# Side-chain substitutions in a minibinder against a nuclear transport factor 2 family protein

The target is a nuclear transport factor 2 family protein from Gammaproteobacteria, and the sequence studied may be one domain of it.

Target sequence: MSTEASCKLDIMEVMSRYALASDNKNYDLLRSLFSDDATISMQFDSDFLGGQGVHFDDPASFIAFVKETATVYRASQHLLGNPLIDVDGEVASIRVNLIGTAFYQDTSTPDTTLYGFYEVALAKMPGSWKIQKLTFTSIGSK

The binder is a helical miniprotein of 66 residues.

Starting design: MSESERYLKYLEGKLELLQRMLAFLIANPSDSAQNKAAIEAIRSKIKEVKRQIREAEREVERERRQ

The two are predicted to dock like this:
């Protein structure tokens, strides 16, 4: 197995752990996936906020935002697919699609599904690849 | 549950999410022009969703009287 192929598998594992951490509300695991200097952006679709987005200059502020907003859900499932990965030495990028379903605490509220994609820049650190920049772009929801 | 009651519940869930996003961004202010614009967009969307909720509530009440 080539070193590039092994790196791509590791990077896919990082994104799989991102999905797992989010769905399990495991914020220690989620934090561990990011480098200390990472930045995060979320771009919302035009129907939600007129194309406005939110930006976080550090992982702690992003995770606090996720933690607060996730309280409306009793469960969620981040399903990732169609990854496209580029590895260039100790830096890498991945683009991966999201189908994310949310189940509300109030069971009378209909489930919602969010469609979008992540674009992530990573750096090889001792022991693992870490997220340095993550952008989520929503396409829509229903 | 009727279609109008289901739609009302959908709007109420959307409102709750928007309100949590807004409260967080206000409590954790940023110098980012992007976040300031997001706050204004969220405020505007909340007003729109509240109007939709009032309309949905009236529709549910009309159905109950029939």
């Amino acid at each position: 197995m080539s070193t590039e192929a092994s790196c791509k598998l590791d990077i896919m594992e990082v994104m799989s752990r991102y999905a797992l951490a989010s769905d399990n509300k495991n914020y220690d695991l989620l934090r561990s996936l990011f480098s200390d200097d990472a930045t995060i952006s979320m771009q919302f679709d035009s129907d939600f906020l007129g194309g406005q987005g939110v930006h976080f200059d550090d992982p702690a502020s992003f995770i606090a935002f996720v933690k607060e907003t996730a309280t409306v859900y009793r469960a969620s499932q981040h399903l990732l697919g169609n990854p496209l990965i580029d590895v260039d030495g100790e830096v890498a990028s991945i683009r991966v699609n999201l189908i994310g379903t949310a189940f509300y605490q109030d069971t009378s509220t209909p489930d919602t599904t969010l469609y979008g994609f992540y674009e992530v820049a990573l750096a090889k650190m001792p022991g693992s690849w870490k997220i340095q920049k993550l952008t989520f772009t929503s396409i829509g929801s229903k | 549950m009727s279609e109008s009651e289901r739609y009302l519940k959908y709007l109420e869930g959307k409102l709750e999410l928007l309100q949590r996003m807004l409260a967080f961004l206000i409590a954790n202010p940023s110098d980012s022009a992007q976040n300031k614009a997001a706050i204004e967009a969220i405020r505007s969307k909340i007003k729109e969703v509240k109007r939709q909720i009032r309309e949905a509530e009236r529709e549910v009440e009309r159905e109950r009287r029939q």

The site on the target includes a hydrophobic patch around Phe44, Phe48, Leu49 and Phe65, a strand running through Gly53 to His55, a helical surface bearing Glu68 and Val72, and a loop from Asp106 to Asp111. The binder meets it with its first two helices. All structures and binding effects described here are computed estimates that only experiments could confirm.

## Asn35Tyr

Asn35, in the binder's second helix, hydrogen bonds to the backbone of target His55. Replacing it with tyrosine is predicted to be very harmful. Tyr35 makes no consistent contact with the target, probably because its long aromatic side chain cannot place a polar group where the short amide meets the strand. The starting design remains the best design so far.

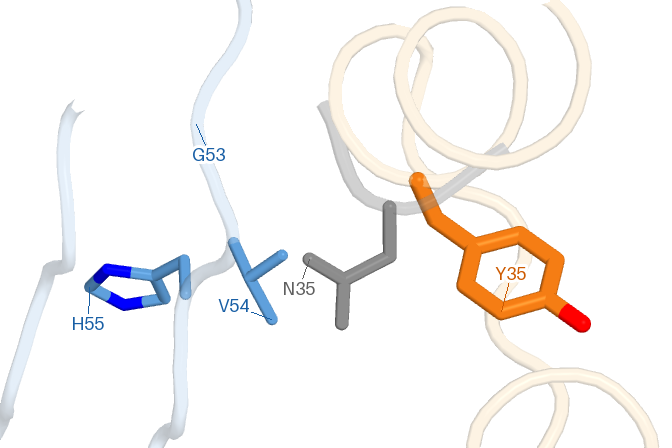
Asn35Tyr beside target Gly53, Val54 and His55, with the old side chain in gray, the new one in orange and target residues in blue. These views use one predicted model apiece and draw its polar contacts as dashes; some don't hold up in repeat predictions, and the text doesn't count them.

## Arg6Trp

Arg6, early in the binder's first helix, rests against target Pro110. The tryptophan mutant is predicted to bind about as well and is not retained. Trp6 lies against the same proline, which suggests that this contact needs no positive charge and gains little from an aromatic ring.

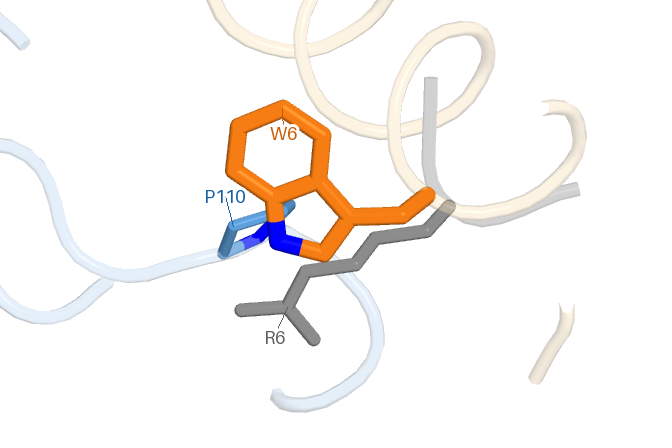
Arg6Trp with target Pro110.

## Leu18Arg/Ala38Gly

Binder Leu18, in the first helix, contacts target Phe48, while Ala38, in the second, only grazes Gln52, Gly53 and Val54. The pair of substitutions is predicted to be harmless but brings no advantage, so neither is kept. Arg18 preserves the Phe48 contact and adds a hydrogen bond to its backbone, and Gly38 remains marginal. Nearby contacts shift, with binder Leu17 reaching Phe48 as Lys14 leaves it, so gains and losses may cancel.

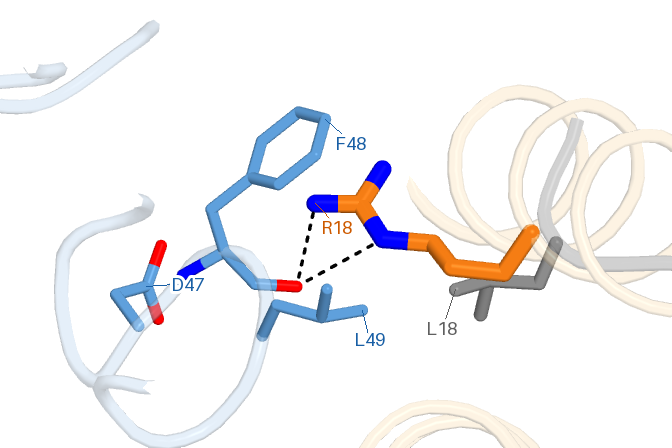
Leu18Arg with target Asp47, Phe48 and Leu49.

## Arg20Tyr

Arg20, in the binder's first helix, forms a salt bridge with target Glu68, hydrogen bonds to Thr71 and touches Val72. With tyrosine here, the modelled interface deteriorates, and arginine stays. Tyr20 lies against Glu68 and Val72 but makes neither polar interaction. Covering this surface with a neutral ring is apparently a poor substitute for pairing with its charge.

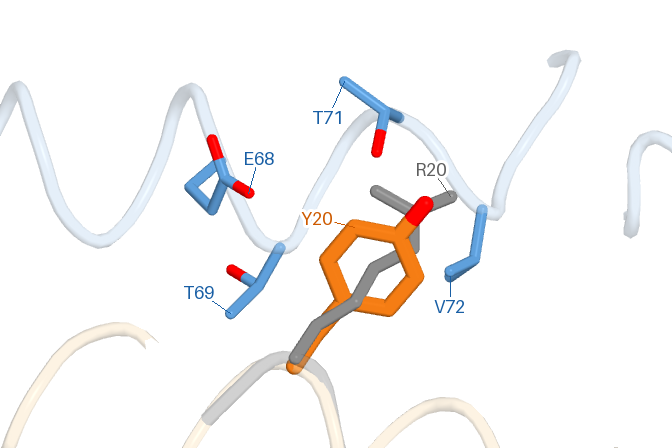
Arg20Tyr with target Glu68, Thr69, Thr71 and Val72.

## Gln34Trp

Gln34, in the binder's second helix, sits against target Gly53. The tryptophan mutant is predicted to bind worse and is set aside. Despite its size, Trp34 only brushes Gln52, Gly53 and His55. A rigid indole may settle against this strand less easily than a flexible glutamine.

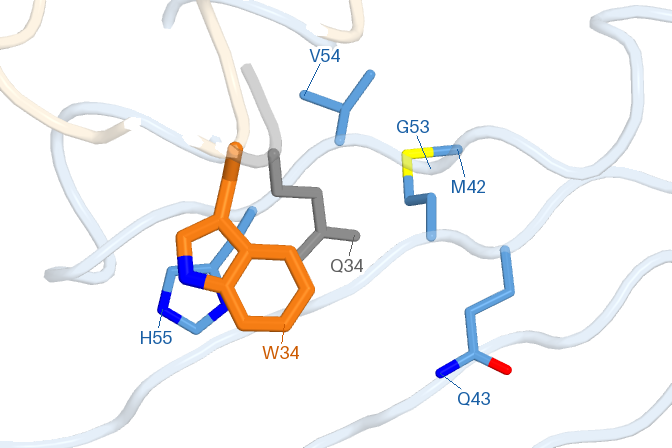
Gln34Trp with target Gly53, Val54, His55 and neighbouring residues.

## Ile42Ala

Ile42, further along the binder's second helix, makes a hydrophobic contact with target Leu49. Shortening it to alanine is predicted to be harmful, so isoleucine is retained. Ala42 scarcely reaches Leu49. Binder Met21 now touches that leucine and other contacts appear in the first helix, but they seem insufficient to replace the lost packing.

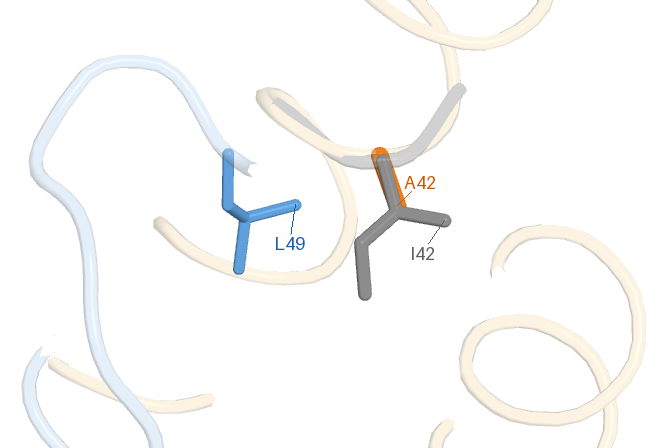
Ile42Ala with target Leu49.

## Leu25Ser/Ala37His

Binder Leu25, in the first helix, contacts target Val54, and Ala37, in the second, lies just within reach of Gln52. Together, the substitutions are predicted to be very harmful and are discarded. The mutant has no reliably modelled position on the target, so its contacts cannot be read. Serine may remove useful hydrophobic surface or histidine may crowd the interface, but the effects cannot be separated.

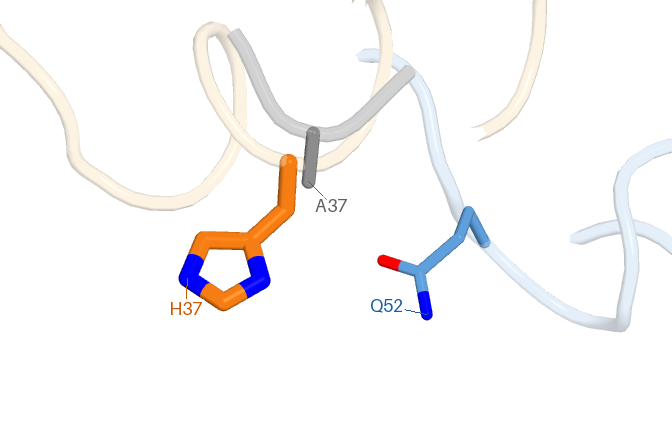
Ala37His with target Gln52.

## Phe24Trp

Phe24, in the binder's first helix, lies across target Ala64, Phe65 and Glu68. Enlarging it to tryptophan leaves the predicted binding essentially unchanged, and phenylalanine is kept. Trp24 holds the same contacts and extends to Phe56 and Ser61. There appears to be room for a larger ring, although touching more of the target brings no evident benefit.

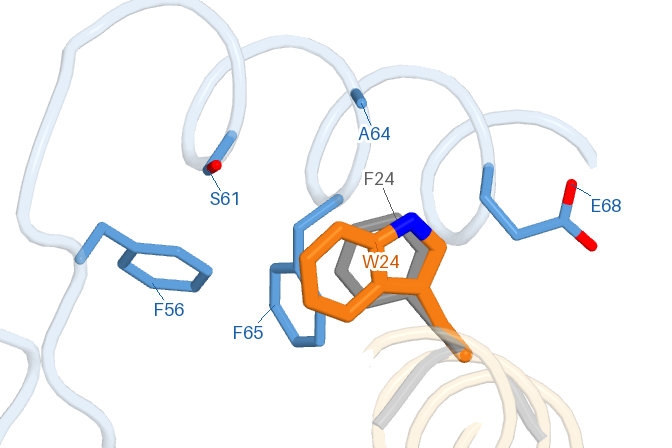
Phe24Trp with target Phe56, Ser61, Ala64, Phe65 and Glu68.

## Arg20Ser/Asn35Val

This mutant alters both binder Arg20, the partner of target Glu68 and Thr71, and Asn35, the partner of the His55 backbone. It is predicted to bind far worse and is not pursued. No dependable binding arrangement emerges. Serine is short and uncharged, and the valine side chain cannot hydrogen bond, so each helix probably loses a polar anchor, though the share due to each is unknown.

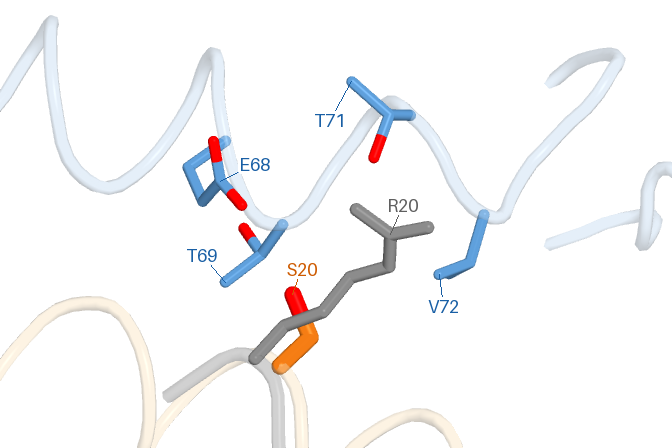
Arg20Ser with target Glu68, Thr69, Thr71 and Val72.

## Tyr10Val/Asn35Trp

Binder Tyr10, in the first helix, leans on target Pro110, while Asn35 bonds to the His55 backbone. With valine and tryptophan in their places, the modelled interface deteriorates sharply, and both substitutions are dropped. Val10 still meets Pro110, but Trp35 finds no stable partner and binder Gln34 loses Gly53. The resemblance to Asn35Tyr points to position 35, without excluding a cost from valine.

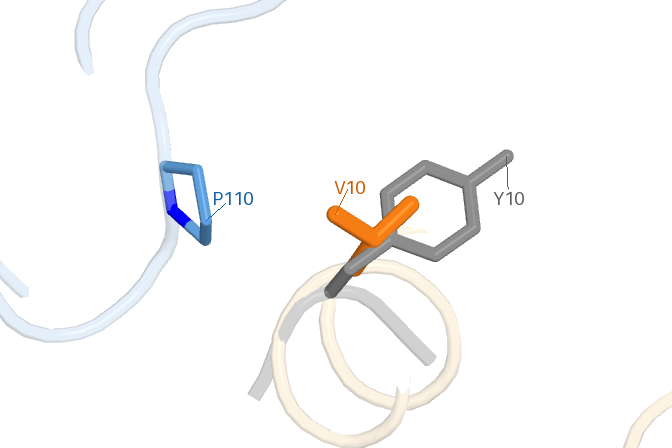
Tyr10Val with target Pro110.

## Ala41Phe/Ile42Leu

In the binder's second helix, Ala41 touches target Leu49 and Gln52, and Ile42 also touches Leu49. The double mutant is predicted to bind worse and is not adopted. Phe41 contacts Phe44 and Phe48 instead, Leu42 has no lasting contact, and binder Lys14 loses Phe48. As with Ile42Ala, position 42 disengages from Leu49, though here either the leucine's shape or its bulky new neighbour could be responsible.

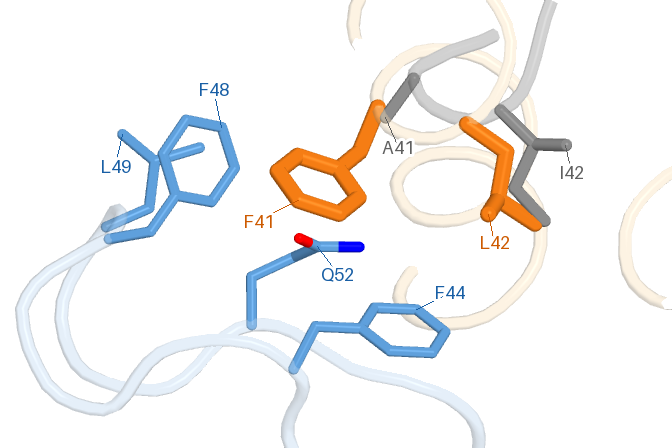
Ala41Phe/Ile42Leu with target Phe44, Phe48, Leu49 and Gln52.

## Lys9Glu/Glu16Asp

In the binder's first helix, Lys9 contacts target Ser108 and Glu16 contacts Val72. This combination is predicted to be very harmful, leaving the starting design still the best design so far. Glu9 hydrogen bonds to Ser108 but brings a negative charge close to Asp106, while the shorter Asp16 hardly reaches Val72. Charge repulsion and reduced packing may both contribute.

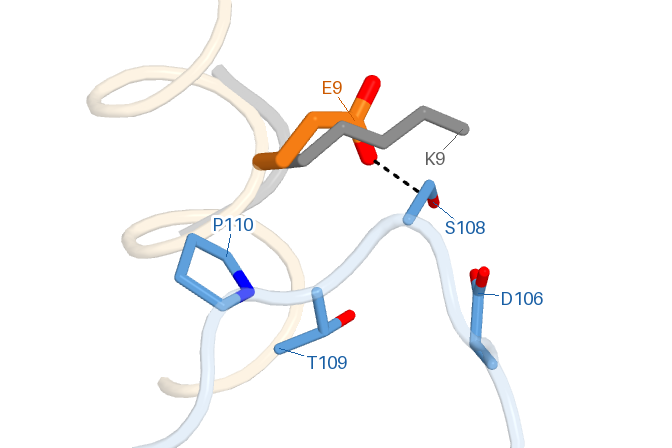
Lys9Glu with target Asp106, Ser108, Thr109 and Pro110.

## Met21Gln/Lys45Trp

Binder Met21, in the first helix, nestles among target Phe44, Phe48 and Phe65. Lys45, in the second, hydrogen bonds to the Asp47 backbone and lies along Phe48 and Leu49. The mutant is predicted to bind much worse and is rejected. Its placement on the target is too uncertain to assign contacts. A polar amide is probably unsuited to the aromatic cluster, and tryptophan may disrupt the lysine's backbone bond, but neither substitution is tested alone.

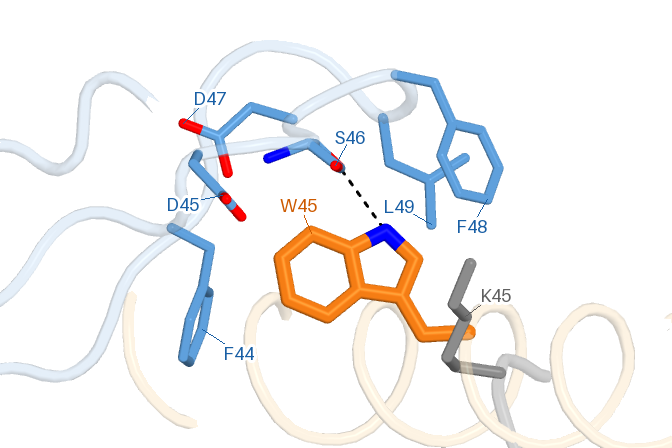
Lys45Trp with target Asp47, Phe48, Leu49 and neighbouring residues.

## Arg6Glu/Leu17Ile

In the binder's first helix, Arg6 meets target Pro110 and Leu17 meets Thr69. The two substitutions together are predicted to be harmless, with no gain to carry forward. Glu6 only skims Pro110, and Ile17 shifts to Val72 and Tyr73. Position 6 again appears tolerant, and isoleucine may simply trade one modest contact surface for another.

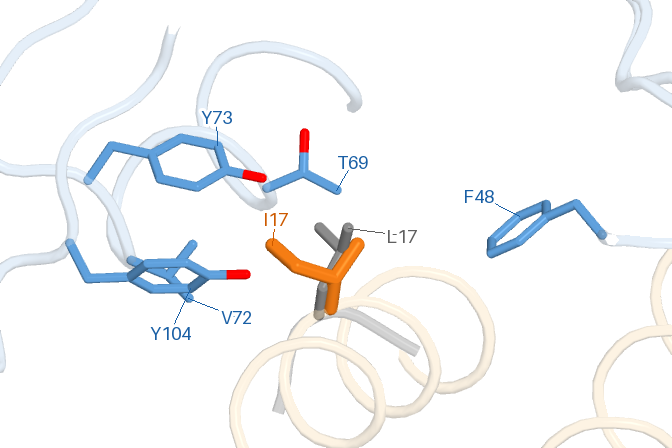
Leu17Ile with target Phe48, Thr69, Val72, Tyr73 and Tyr104.

## Tyr10Lys

Binder Tyr10 rests on Pro110 in the target's loop. With lysine in its place, the modelled interface improves, and this mutant becomes the best design so far. Lys10 keeps the proline contact and adds a hydrogen bond to the Asp111 backbone. Valine also reaches Pro110, so the contact needs no ring, and the advantage probably comes from lysine's terminal amine, whose charge may also suit this acidic loop.

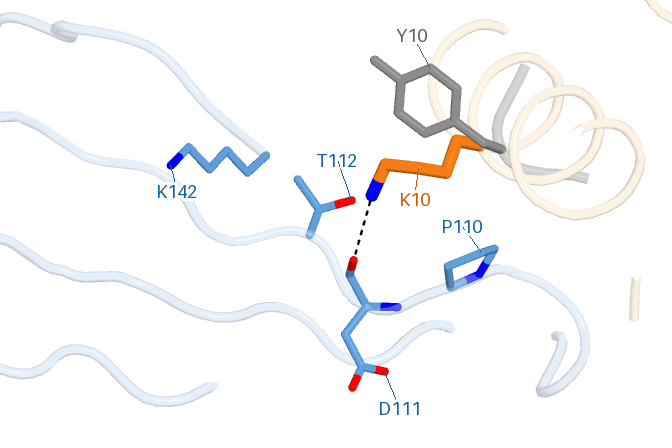
Tyr10Lys with target Pro110, Asp111, Thr112 and Lys142.

## Arg20Ser/Phe24Leu

In the design now carrying Lys10, binder Arg20 engages target Glu68 and Thr71, and Phe24 covers Ala64, Phe65 and Glu68. Changing both is predicted to be very harmful, so the Tyr10Lys design stands. The mutant cannot be placed reliably on the target. Every replacement of Arg20 accompanies poorer predicted binding, which implicates the loss of its polar interactions, while the effect of Leu24 itself remains unresolved.

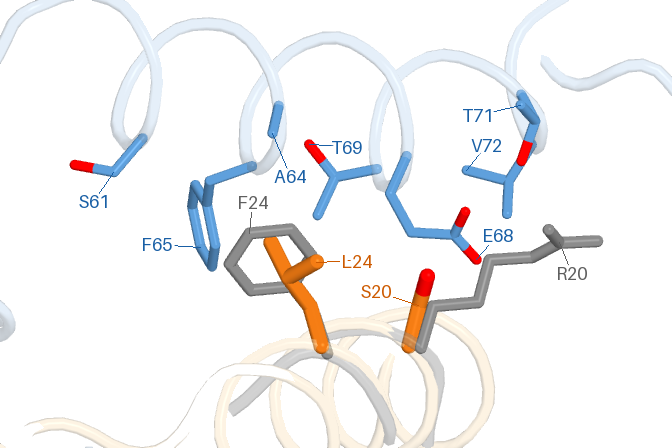
Arg20Ser/Phe24Leu with target Ala64, Phe65, Glu68, Thr71 and neighbouring residues.

## Arg6Lys/Gly13Ala

In the first helix of the Tyr10Lys design, Arg6 contacts target Pro110, and Gly13 makes only faint contact with Tyr104 and Thr109. The mutant is predicted to bind better, and both substitutions are kept. Lys6 stays on Pro110, while the new methyl group of Ala13 meets Tyr104. Binder Lys9 also shifts its packing from Ser108 to Thr109 and forms a salt bridge with Asp106. Alanine may fill a small gap and steady the helix, but although position 6 seems tolerant, neither substitution can be credited alone.

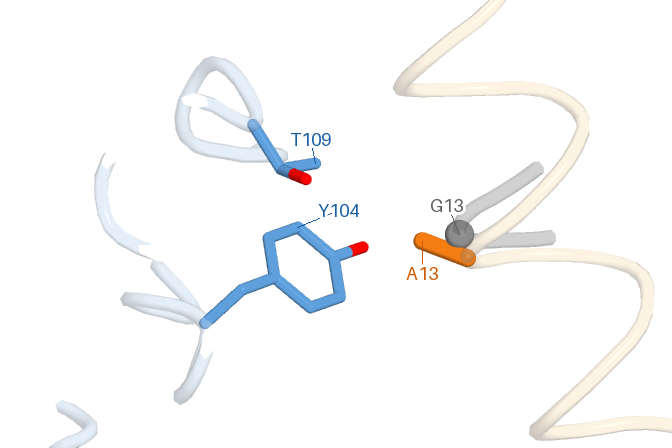
Gly13Ala with target Tyr104 and Thr109.

## The final design and the preferences of the site

The best design overall is Arg6Lys/Tyr10Lys/Gly13Ala. It has a confidently modelled interface and is predicted to bind better than the starting design.

Final design: MSESEKYLKKLEAKLELLQRMLAFLIANPSDSAQNKAAIEAIRSKIKEVKRQIREAEREVERERRQ

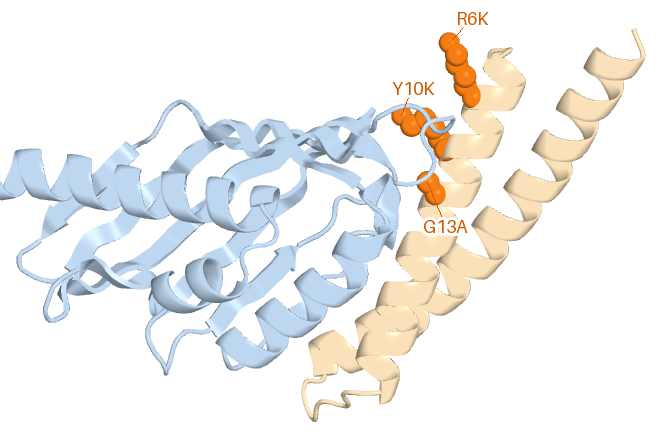
The final complex, with the target in pale blue, the binder in pale orange and the side chains that differ from the start as orange spheres.

The predictions favor a hydrophobic centre bordered by well-placed polar groups. Binder Met21, Leu17 and Leu18 cover the target's phenylalanine patch, an aromatic ring at position 24 lies over Ala64 and Phe65, and Ile42 reaches Leu49. Around them, the clearest preferences are arginine at position 20 for target Glu68 and Thr71, and asparagine at position 35 for the His55 backbone. Binder Lys45 adds a bond to the Asp47 backbone, although its contribution, like that of Met21, is not isolated.

At the target's acidic loop, the predictions favor lysine at binder position 10 and, on less direct evidence, lysine at 9 facing Asp106 and alanine at 13 against Tyr104. Position 6 accepts varied side chains. The predictions argue against bulky aromatics at positions 20, 34 and 35 and against shortening Ile42. Mutants with paired substitutions also suggest avoiding negative charge near target Asp106 and polar replacements at binder positions 21 and 25.